The target is a type II toxin-antitoxin system YafQ family toxin from Alphaproteobacteria.

Target sequence: MRRLNATSRFRKDSARLERRGLSLEKMLRIVREIRLTGSPPVSTRPHILIGDWAGHLECHIAPDWLLIYQVDDNEVLLHRTGTHSDLFG

Starting antibody Fv, numbered sequentially along each chain: VH: EVQLVESGGGLVQPGGSLRLSCAASGFTIRFFYIHWVRQAPGKGLEWVAYIWALVKATDYADSVKGRFTISADTSKNTAYLQMNSLRAEDTAVYYCARMGQEEDDDDDKHSDYWGQGTLVTVSS VL: DIQMTQSPSSLSASVGDRVTITCRASQDIKFGFAWYQQKPGKAPKLLIYSAGKLESGVPSRFSGSGSGTDFTLTISSLQPEDFATYYCQQGLSAIFTFGQGTKVEIK

The predicted pose of the binder on its target:
């Protein structure tokens, strides 16, 4: 299972979502799958980002809940999570 | 005021077990990495393990992997280190520490608050 | 594995001296680097994080510099309370590695 690393911003993003009353359970399950296999479930529609986020991946925890991450054979790095408005707004 | 208080250290024979506790106050443990760092008598600091309870992530130093288990009870705001199959080389003061969070987006990781430490002695 | 090598292992100095301690990482760790002070019988105390940022409440005579692989802690004018052991630490990830320590002694 890959190591899990996270940016300070991801840690703050996660705390914000939980304070809004969102359950993080679905995100945690998806993150565990990325750690195990290198990919999230297909239903999360993972894709490569371009522009300022080139080299990063995005997947959908829920319709307006995104996870931005990087992954290699050894590590998953969590960058951001939140709504489209939180991340791009 | 942020505080971390370790407990559960003591004298134990080789092959024995101990459970250390790290009681946190002044912050919610769930949102932080909590580390265990140990220091053998007269020696330097050695990282042992971390837990980030929010995402249920843990990792261990190779020297303790398979023998030690880090956990957290977020309802008690407390982290734990279960130490099994103890060896003489595990003799150390064990500190728990909190990973700092900065307002700026940076990649550095460091421990901003430390407990007082609890002594574990593994001896026949 | 990332190894941290401190130099020197110990030094003797007088109050008022300028003291420099160095630390070398075995690979590029960018700014993921911290310095700690530890006095006998006490827990370590964070002095410097992100290679050069001073922790709140730490006297301005302490400074850190460097990036990548080579890092330096400087005490511009050593005070009696600064006689301690100093540790560097890499923090590129949540898995920490500490240097072996530098003991700063009187004289």
């Amino acid at each position: 299972m890959r190591r899990l690393n996270a940016t300070s911003r991801f840690r703050k993003d996660s705390a914000r979502l939980e304070r809004r009353g969102l359950s993080l359970e679905k995100m945690l399950r998806i993150v565990r799958e990325i750690r195990l296999t290198g990919s999230p479930p297909v239903s999360t529609r993972p894709h490569i980002l371009i522009g300022d986020w080139a080299g990063h991946l995005e997947c959908h925890i829920a319709p307006d809940w995104l996870l931005i991450y990087q992954v290699d054979d050894n590590e998953v790095l969590l960058h951001r999570t939140g709504t489209h408005s939180d991340l791009f707004g | 005021e942020v505080q971390l208080v370790e407990s559960g250290g003591g004298l134990v024979q080789p092959g024995g077990s101990l459970r250390l506790s790290c009681a946190a106050s002044g912050f919610t443990i769930r949102f932080f990495y909590i580390h265990w760092v140990r220091q053998a008598p007269g020696k330097g600091l050695e990282w042992v393990a971390y837990i980030w309870a929010l995402v249920k992530a843990t990792d261990y130093a190779d020297s303790v992997k398979g023998r030690f288990t880090i956990s957290a009870d977020t309802s008690k705001n407390t982290a734990y280190l279960q130490m099994n199959s103890l060896r003489a080389e595990d003799t150390a003061v064990y500190y728990c520490a909190r990973m700092g969070q900065e307002e700026d987006d940076d990649d550095d990781k460091h421990s901003d608050y430390w407990g007082q430490g609890t002594l574990v002695t593994v001896s026949s | 594995d990332i190894q941290m090598t401190q130099s020197p292992s110990s030094l003797s100095a007088s109050v008022g001296d300028r003291v420099t301690i160095t630390c070398r990482a075995s690979q590029d760790i960018k700014f993921g680097f911290a310095w700690y002070q530890q006095k006998p019988g006490k827990a370590p105390k964070l002095l410097i994080y992100s290679a050069g940022k001073l922790e709140s409440g730490v006297p301005s005579r302490f400074s850190g510099s460097g990036s990548g692989t080579d890092f330096t802690l400087t005490i511009s004018s050593l005070q009696p309370e600064d006689f301690a052991t100093y540790y560097c630490q890499q923090g590129l990830s949540a898995i920490f590695t500490f240097g072996q320590g530098t003991k700063v002694e009187i004289k």

All structures and outcomes here are computed predictions, and none comes from a binding assay.

## Design 1: heavy Ala57Asp

Heavy Ala57 sits in CDR-H2 and has no assignable contacts, since the starting antibody finds no reliable placement on the target. Aspartate gives a large predicted gain, and this becomes the working design. The antibody now docks, with heavy Asp57 against Leu4 on a target strand. The target's Arg35 lies nearby, so the added negative charge may help the loop settle.

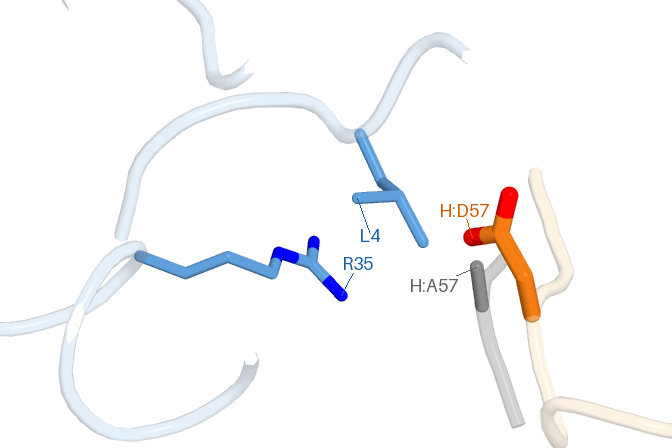
Heavy Ala57Asp with target Leu4 and Arg35, showing the old side chain in gray, the new one in orange and target residues in blue. In every panel, a dashed line is a polar contact in that particular model; a bond that most other predictions lack is treated as absent in the text.

## Design 2: heavy Glu103Tyr

Heavy Glu103, in an acidic stretch of CDR-H3, only grazes the target's Lys12. Tyrosine here brings a large predicted loss. No dependable binding position remains. Glutamate may contribute through its charge near a basic target helix, which a neutral ring cannot do.

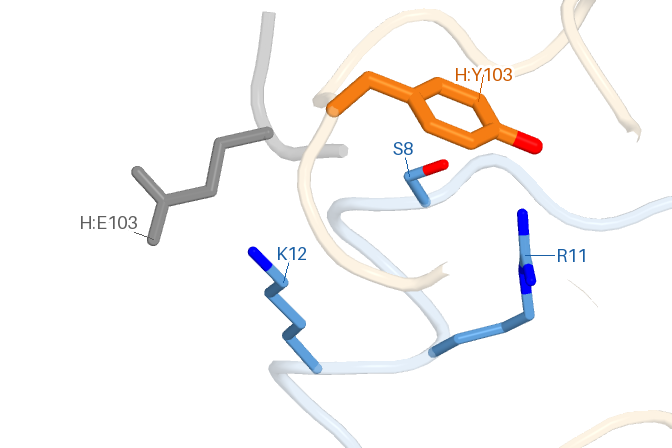
Heavy Glu103Tyr laid onto the earlier design's pose, with target Ser8, Arg11 and Lys12.

## Design 3: heavy Gly100Tyr

Heavy Gly100, also in CDR-H3, hydrogen-bonds through its backbone to the target's Arg11. The predicted loss with tyrosine is large, and the model cannot place the antibody with confidence. A backbone this close to the target may leave no room for a ring, or the loop may need glycine's flexibility.

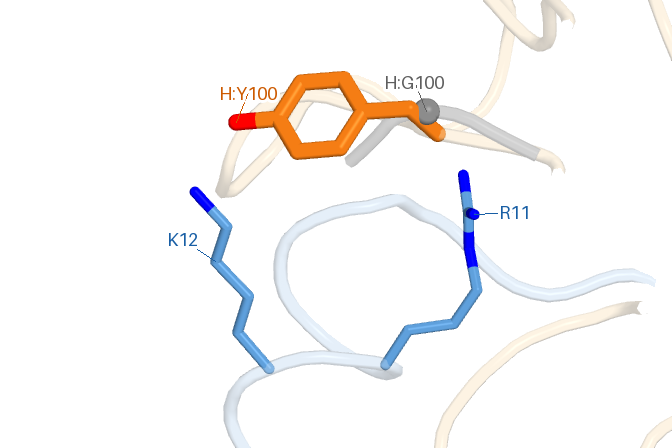
Heavy Gly100Tyr overlaid on the earlier design's pose, beside target Arg11 and Lys12.

## Design 4: heavy Arg30Gln and light Leu92Trp

Heavy Arg30 in CDR-H1 rests against the target's Glu18 and forms a salt bridge with it. Light Leu92 in CDR-L3 makes a backbone hydrogen bond to the target's Asn5. Together the mutations produce a large predicted loss, leaving the docking uncertain. Glutamine gives up the charge pair and tryptophan may crowd the target strand, so either could be responsible.

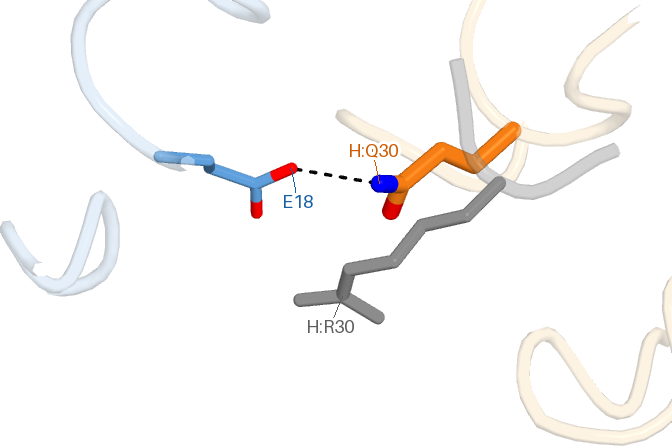
Heavy Arg30Gln with target Glu18.

## Design 5: heavy Asp106Trp

Heavy Asp106 in CDR-H3 lightly brushes the target's Ser8. Replacing it with tryptophan ends in a large predicted loss, with no convincing complex. So faint a contact explains little, but a short acidic side chain may suit the basic surroundings better than a bulky aromatic one.

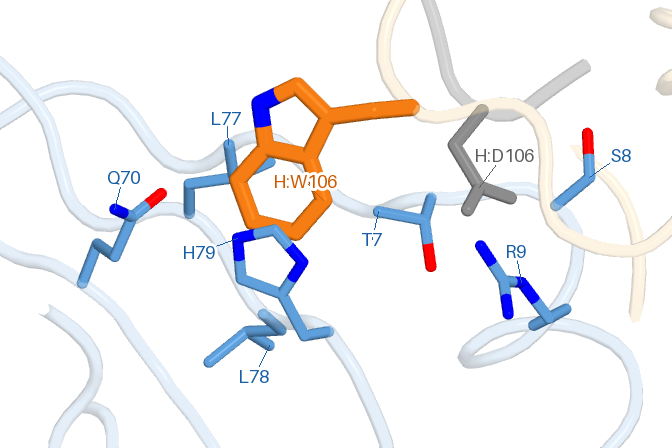
Heavy Asp106Trp laid onto the earlier design's pose, with target residues including Thr7, Ser8, Arg9 and Leu77.

## Design 6: heavy Tyr50Ile and Asp106Glu

Heavy Tyr50 in CDR-H2 makes marginal contact with the target's Leu4, as heavy Asp106 does with the target's Ser8. The pair registers a large predicted loss and has no trustworthy placement. Glutamate keeps the charge, so its extra length or the removal of the tyrosine ring may matter, and this design cannot separate the two.

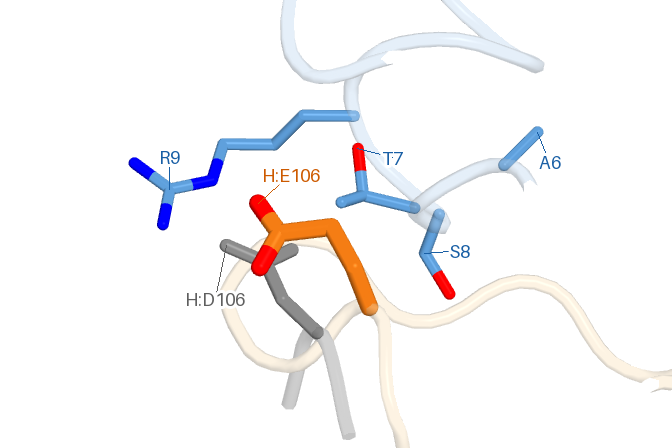
Heavy Asp106Glu overlaid on the earlier design's pose, near target Ala6, Thr7, Ser8 and Arg9.

## Design 7: light Gly32Arg

Light Gly32 in CDR-L1 has no lasting contact with the target. Arginine yields a predicted gain and joins the working design. It makes no consistent contact either, but elsewhere heavy Asp104 picks up a salt bridge with the target's Arg9, while heavy Leu54 leaves the target's Glu18. The benefit may be indirect, perhaps through the positioning of the acidic CDR-H3.

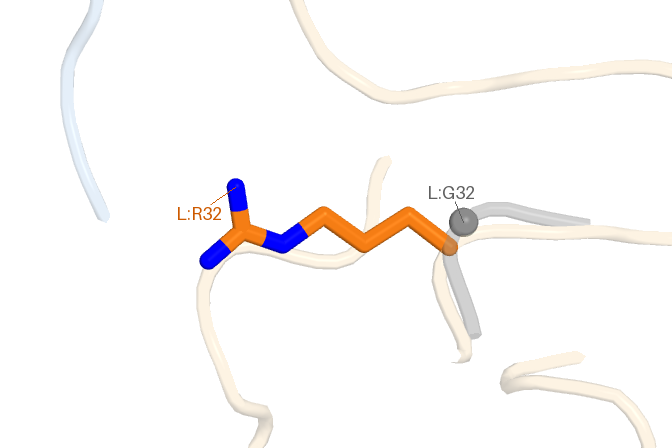
Light Gly32Arg, with no target residue close enough to be drawn.

## Design 8: light Leu92Val and Ser93Asn

In CDR-L3, light Leu92 has its backbone hydrogen bond to the target's Asn5, and light Ser93 skims the target's Arg3 and Asn5. A large predicted loss follows the double mutation. The antibody no longer docks reliably. Either substitution could disturb how this loop meets the target strand.

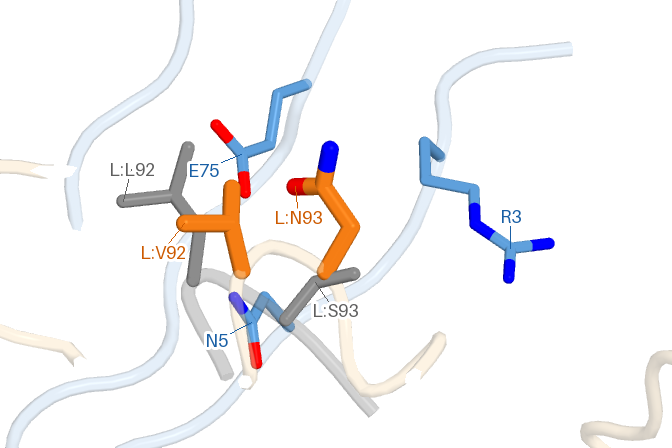
Light Leu92Val and Ser93Asn with target Arg3, Asn5 and Glu75.

## Design 9: heavy Tyr33Asn and Asp107Pro

Heavy Tyr33 in CDR-H1 lies against the target's Arg11, and heavy Asp107 in CDR-H3 just reaches the target's Thr7 and Leu77. The result is a predicted gain, and both mutations enter the working design.

The antibody shifts on the target. Heavy Asn33 hydrogen-bonds to the target's Arg11, and heavy Pro107 grazes the target's Arg9. Heavy Phe31 gains a backbone hydrogen bond to that same Arg11 and packing on the target's Ser14 and Leu24. In exchange, heavy Arg30, Val55 and Asp57 stop packing on the target's Glu18, Leu28 and Leu4, respectively. The smaller asparagine may let CDR-H1 sit closer and proline may stiffen CDR-H3, but neither is tested alone.

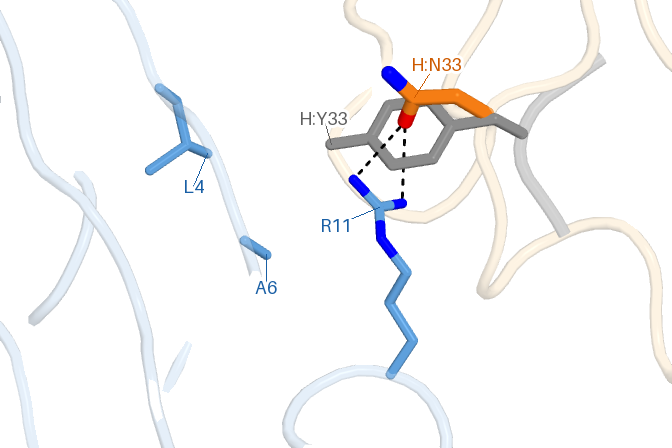
Heavy Tyr33Asn with target Leu4, Ala6 and Arg11.

## Design 10: heavy Trp52His and Asp57Gly

Heavy Trp52 in CDR-H2 covers the target's Leu4, Ala6, Phe10 and Arg11, spanning strand and helix. Heavy Asp57 is now only loosely in touch with the target's Leu4 and Arg35. Mutating both causes a large predicted loss, and no credible docking survives. Histidine offers less nonpolar surface than tryptophan, while glycine removes the aspartate that first brought a stable placement. Both plausibly contribute.

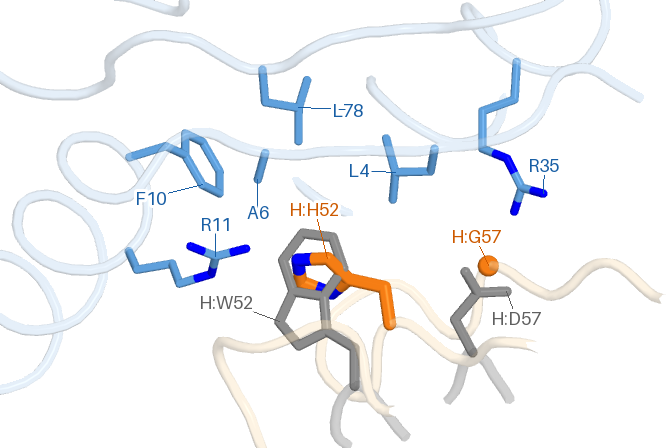
Heavy Trp52His and Asp57Gly with target Leu4, Ala6, Phe10, Arg11, Arg35 and Leu78.

## Design 11: light Leu92Ala

Light Leu92 at this stage makes only glancing contact with the target's Asn5 and Glu75. Trimming it to alanine leads to a large predicted loss. Alanine holds no steady contact, and heavy Asp104 loses its hydrogen bond and packing with the target's Ser8. Leucine may support the neighbouring CDR-H3, a role that could also be upset by the tryptophan and valine tried in earlier pairs.

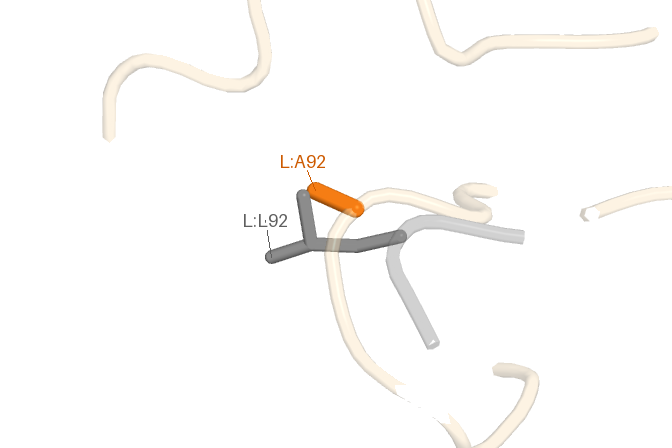
Light Leu92Ala, with no target residue near enough to show.

## Design 12: heavy Leu54Ile

Heavy Leu54 in CDR-H2 nestles against Leu24 and Leu28 on a target helix. Its isomer isoleucine incurs a large predicted loss. Heavy Ile54 keeps the target's Leu28 but misses Leu24, and heavy Trp52 comes off the target's Phe10. Shape seems to matter here, since isoleucine is similarly hydrophobic but branches closer to the backbone.

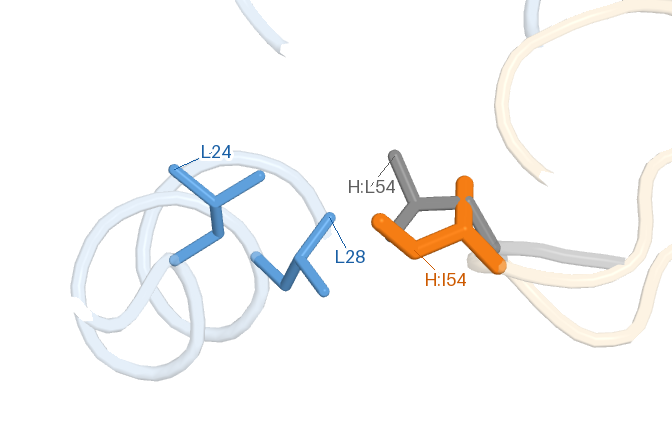
Heavy Leu54Ile with target Leu24 and Leu28.

## Design 13: heavy Asp105Glu

Heavy Asp105 in CDR-H3 has a faint contact with the target's Arg9. With glutamate, predicted binding is essentially unchanged, and the working design keeps aspartate. The longer side chain finds no regular partner. Preserving the charge may be enough at this position.

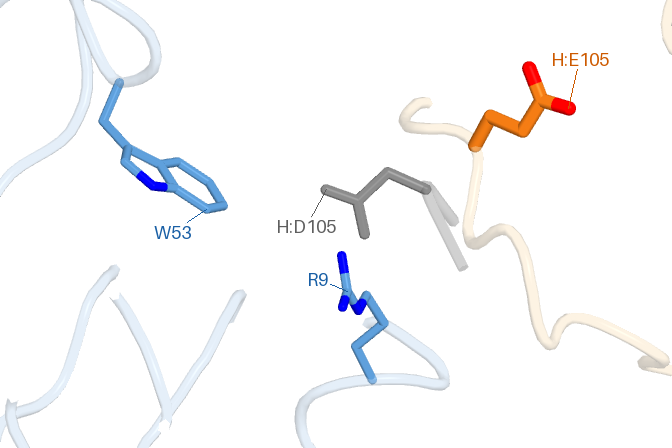
Heavy Asp105Glu with target Arg9 and Trp53.

## Design 14: light Arg32Lys

In the current working design, light Arg32 forms a salt bridge with Glu75 on a target strand. Swapping it for lysine carries a large predicted loss. Lysine makes no lasting contact and the antibody moves. Heavy Gln101 now packs on the target's Ser8, heavy Asp104 loses its hold on that serine, and the salt bridge from heavy Asp106 to the target's Lys12 breaks. Charge alone appears insufficient, and arginine's reach and broad hydrogen-bonding group probably count.

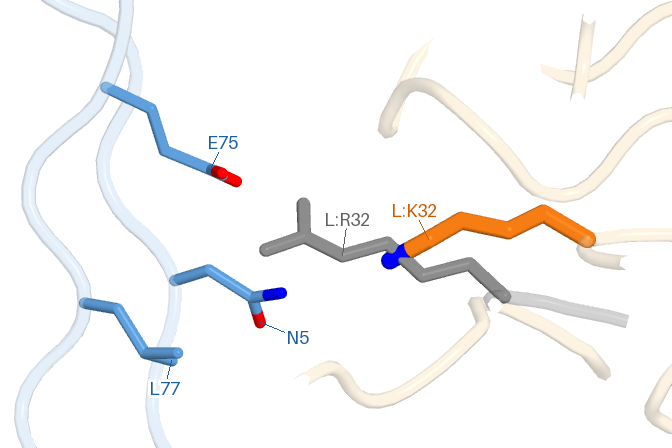
Light Arg32Lys with target Asn5, Glu75 and Leu77.

## Design 15: heavy Phe31Gly

Heavy Phe31 in CDR-H1 lies across the target's Ser14, Ala15, Glu18 and Leu24, with its backbone hydrogen-bonded to the target's Arg11. Glycine comes out as a predicted loss. The backbone bond survives, but the ring's packing is gone. Heavy Trp52 also leaves the target's Phe10, and heavy Asp106 no longer pairs with the target's Lys12. The ring likely helps steady the wider interface.

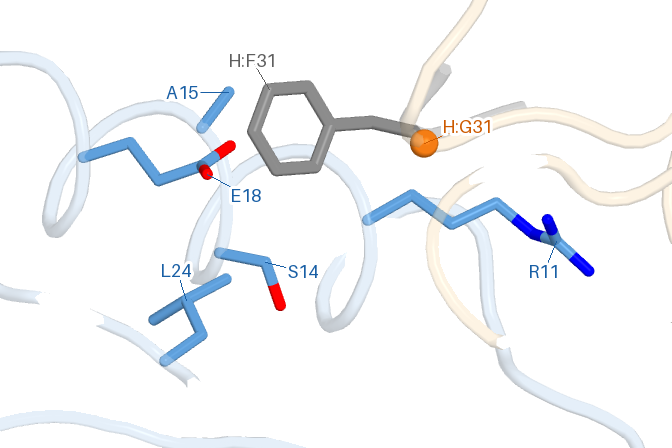
Heavy Phe31Gly with target Arg11, Ser14, Ala15, Glu18 and Leu24.

## Design 16: heavy Arg30His and Asn33Val

Heavy Arg30 forms a salt bridge with the target's Glu18, and heavy Asn33 hydrogen-bonds to the target's Arg11. These CDR-H1 mutations add up to a large predicted loss.

Histidine manages a hydrogen bond in place of the salt bridge, valine has no stable contact, and the antibody slides. Heavy Phe31 lifts off the target's Ser14 and Leu24, and heavy Phe32 off the target's Arg11. Heavy Leu54 and Val55 gain packing on the target's Ser14 and Leu28, respectively, and heavy Lys56 pairs with the target's Glu25. These apparently cannot offset the weakened CDR-H1 anchors, though neither mutation can be singled out.

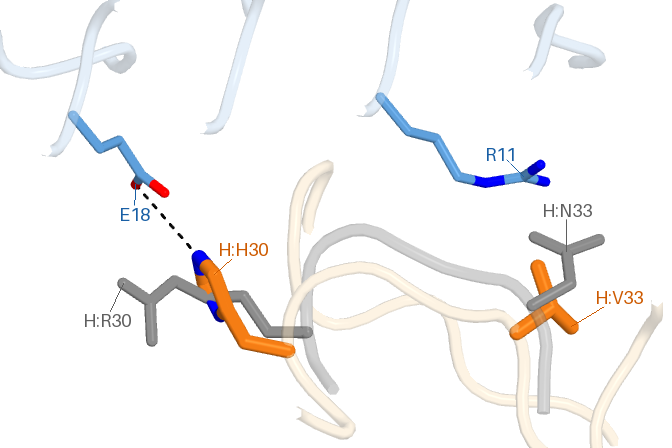
Heavy Arg30His and Asn33Val with target Arg11 and Glu18.

## Design 17: heavy Val55Phe and light Ser93Thr

Heavy Val55 in CDR-H2 packs on the target's Leu4, while light Ser93 in CDR-L3 scarcely meets the target's Arg3 and Asn5. The combination delivers a predicted gain and becomes the working design.

Heavy Phe55 reaches across the target's Leu4, Phe10, Leu28, Val31 and Leu78, a hydrophobic patch between helices and strands. Light Thr93 packs on the target's Arg3, which also gains a salt bridge from heavy Asp59. Filling the patch is an appealing explanation, but the threonine may share the credit.

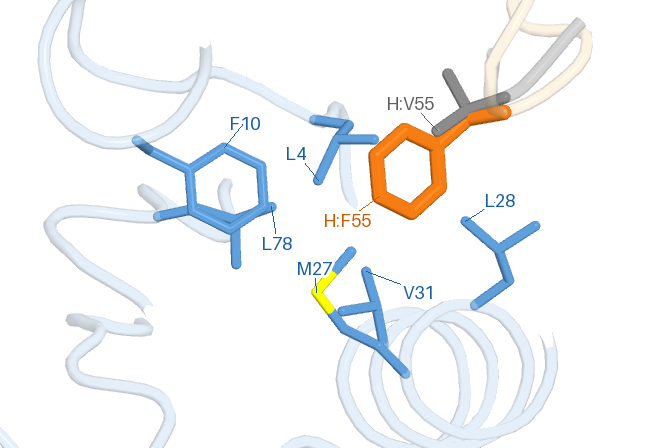
Heavy Val55Phe with target Leu4, Phe10, Met27, Leu28, Val31 and Leu78.

## What the predictions favor

Design 17 is the best overall, with a confidently modelled interface and a large predicted gain over the start. It carries heavy Tyr33Asn, Val55Phe, Ala57Asp and Asp107Pro, plus light Gly32Arg and Ser93Thr.

Final sequence: VH: EVQLVESGGGLVQPGGSLRLSCAASGFTIRFFNIHWVRQAPGKGLEWVAYIWALFKDTDYADSVKGRFTISADTSKNTAYLQMNSLRAEDTAVYYCARMGQEEDDDPDKHSDYWGQGTLVTVSS VL: DIQMTQSPSSLSASVGDRVTITCRASQDIKFRFAWYQQKPGKAPKLLIYSAGKLESGVPSRFSGSGSGTDFTLTISSLQPEDFATYYCQQGLTAIFTFGQGTKVEIK

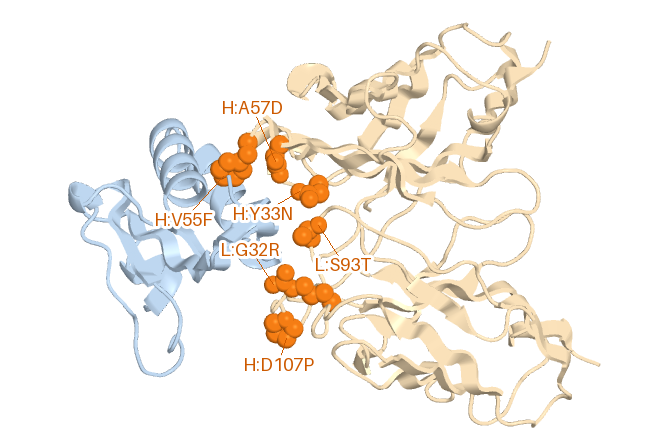
The whole final complex, with the target in pale blue, the binder in pale orange and side chains that differ from the start as orange spheres.

The predictions favor large nonpolar side chains on the target's hydrophobic surface around Leu4, Phe10, Leu24 and Leu28, supplied by heavy Trp52, Leu54 and Phe55. Heavy Phe31 extends this packing toward the target's Ser14 and Ala15. The target's Arg11 takes hydrogen bonds from heavy Asn33 and the heavy Phe31 backbone, and packing from heavy Phe32 and Trp52.

Around that core, the models favor complementary charges. Heavy Asp57, Asp59 and Asp106 pair with the target's Arg35, Arg3 and Lys12, respectively, while heavy Asp104 and Asp105 hydrogen-bond to the target's Ser8 and Arg9. The target's Glu18 and Glu75 are each met by arginine, at heavy 30 and light 32. Light Thr93 adds packing on the target's Arg3.

The predictions argue against bulky aromatics at heavy 100, 103 and 106, and against stripping back heavy Phe31 or light Leu92. Even isoleucine at heavy 54 or lysine at light 32 brings a large predicted loss, so this target appears to need the matching shape as well as the matching chemistry.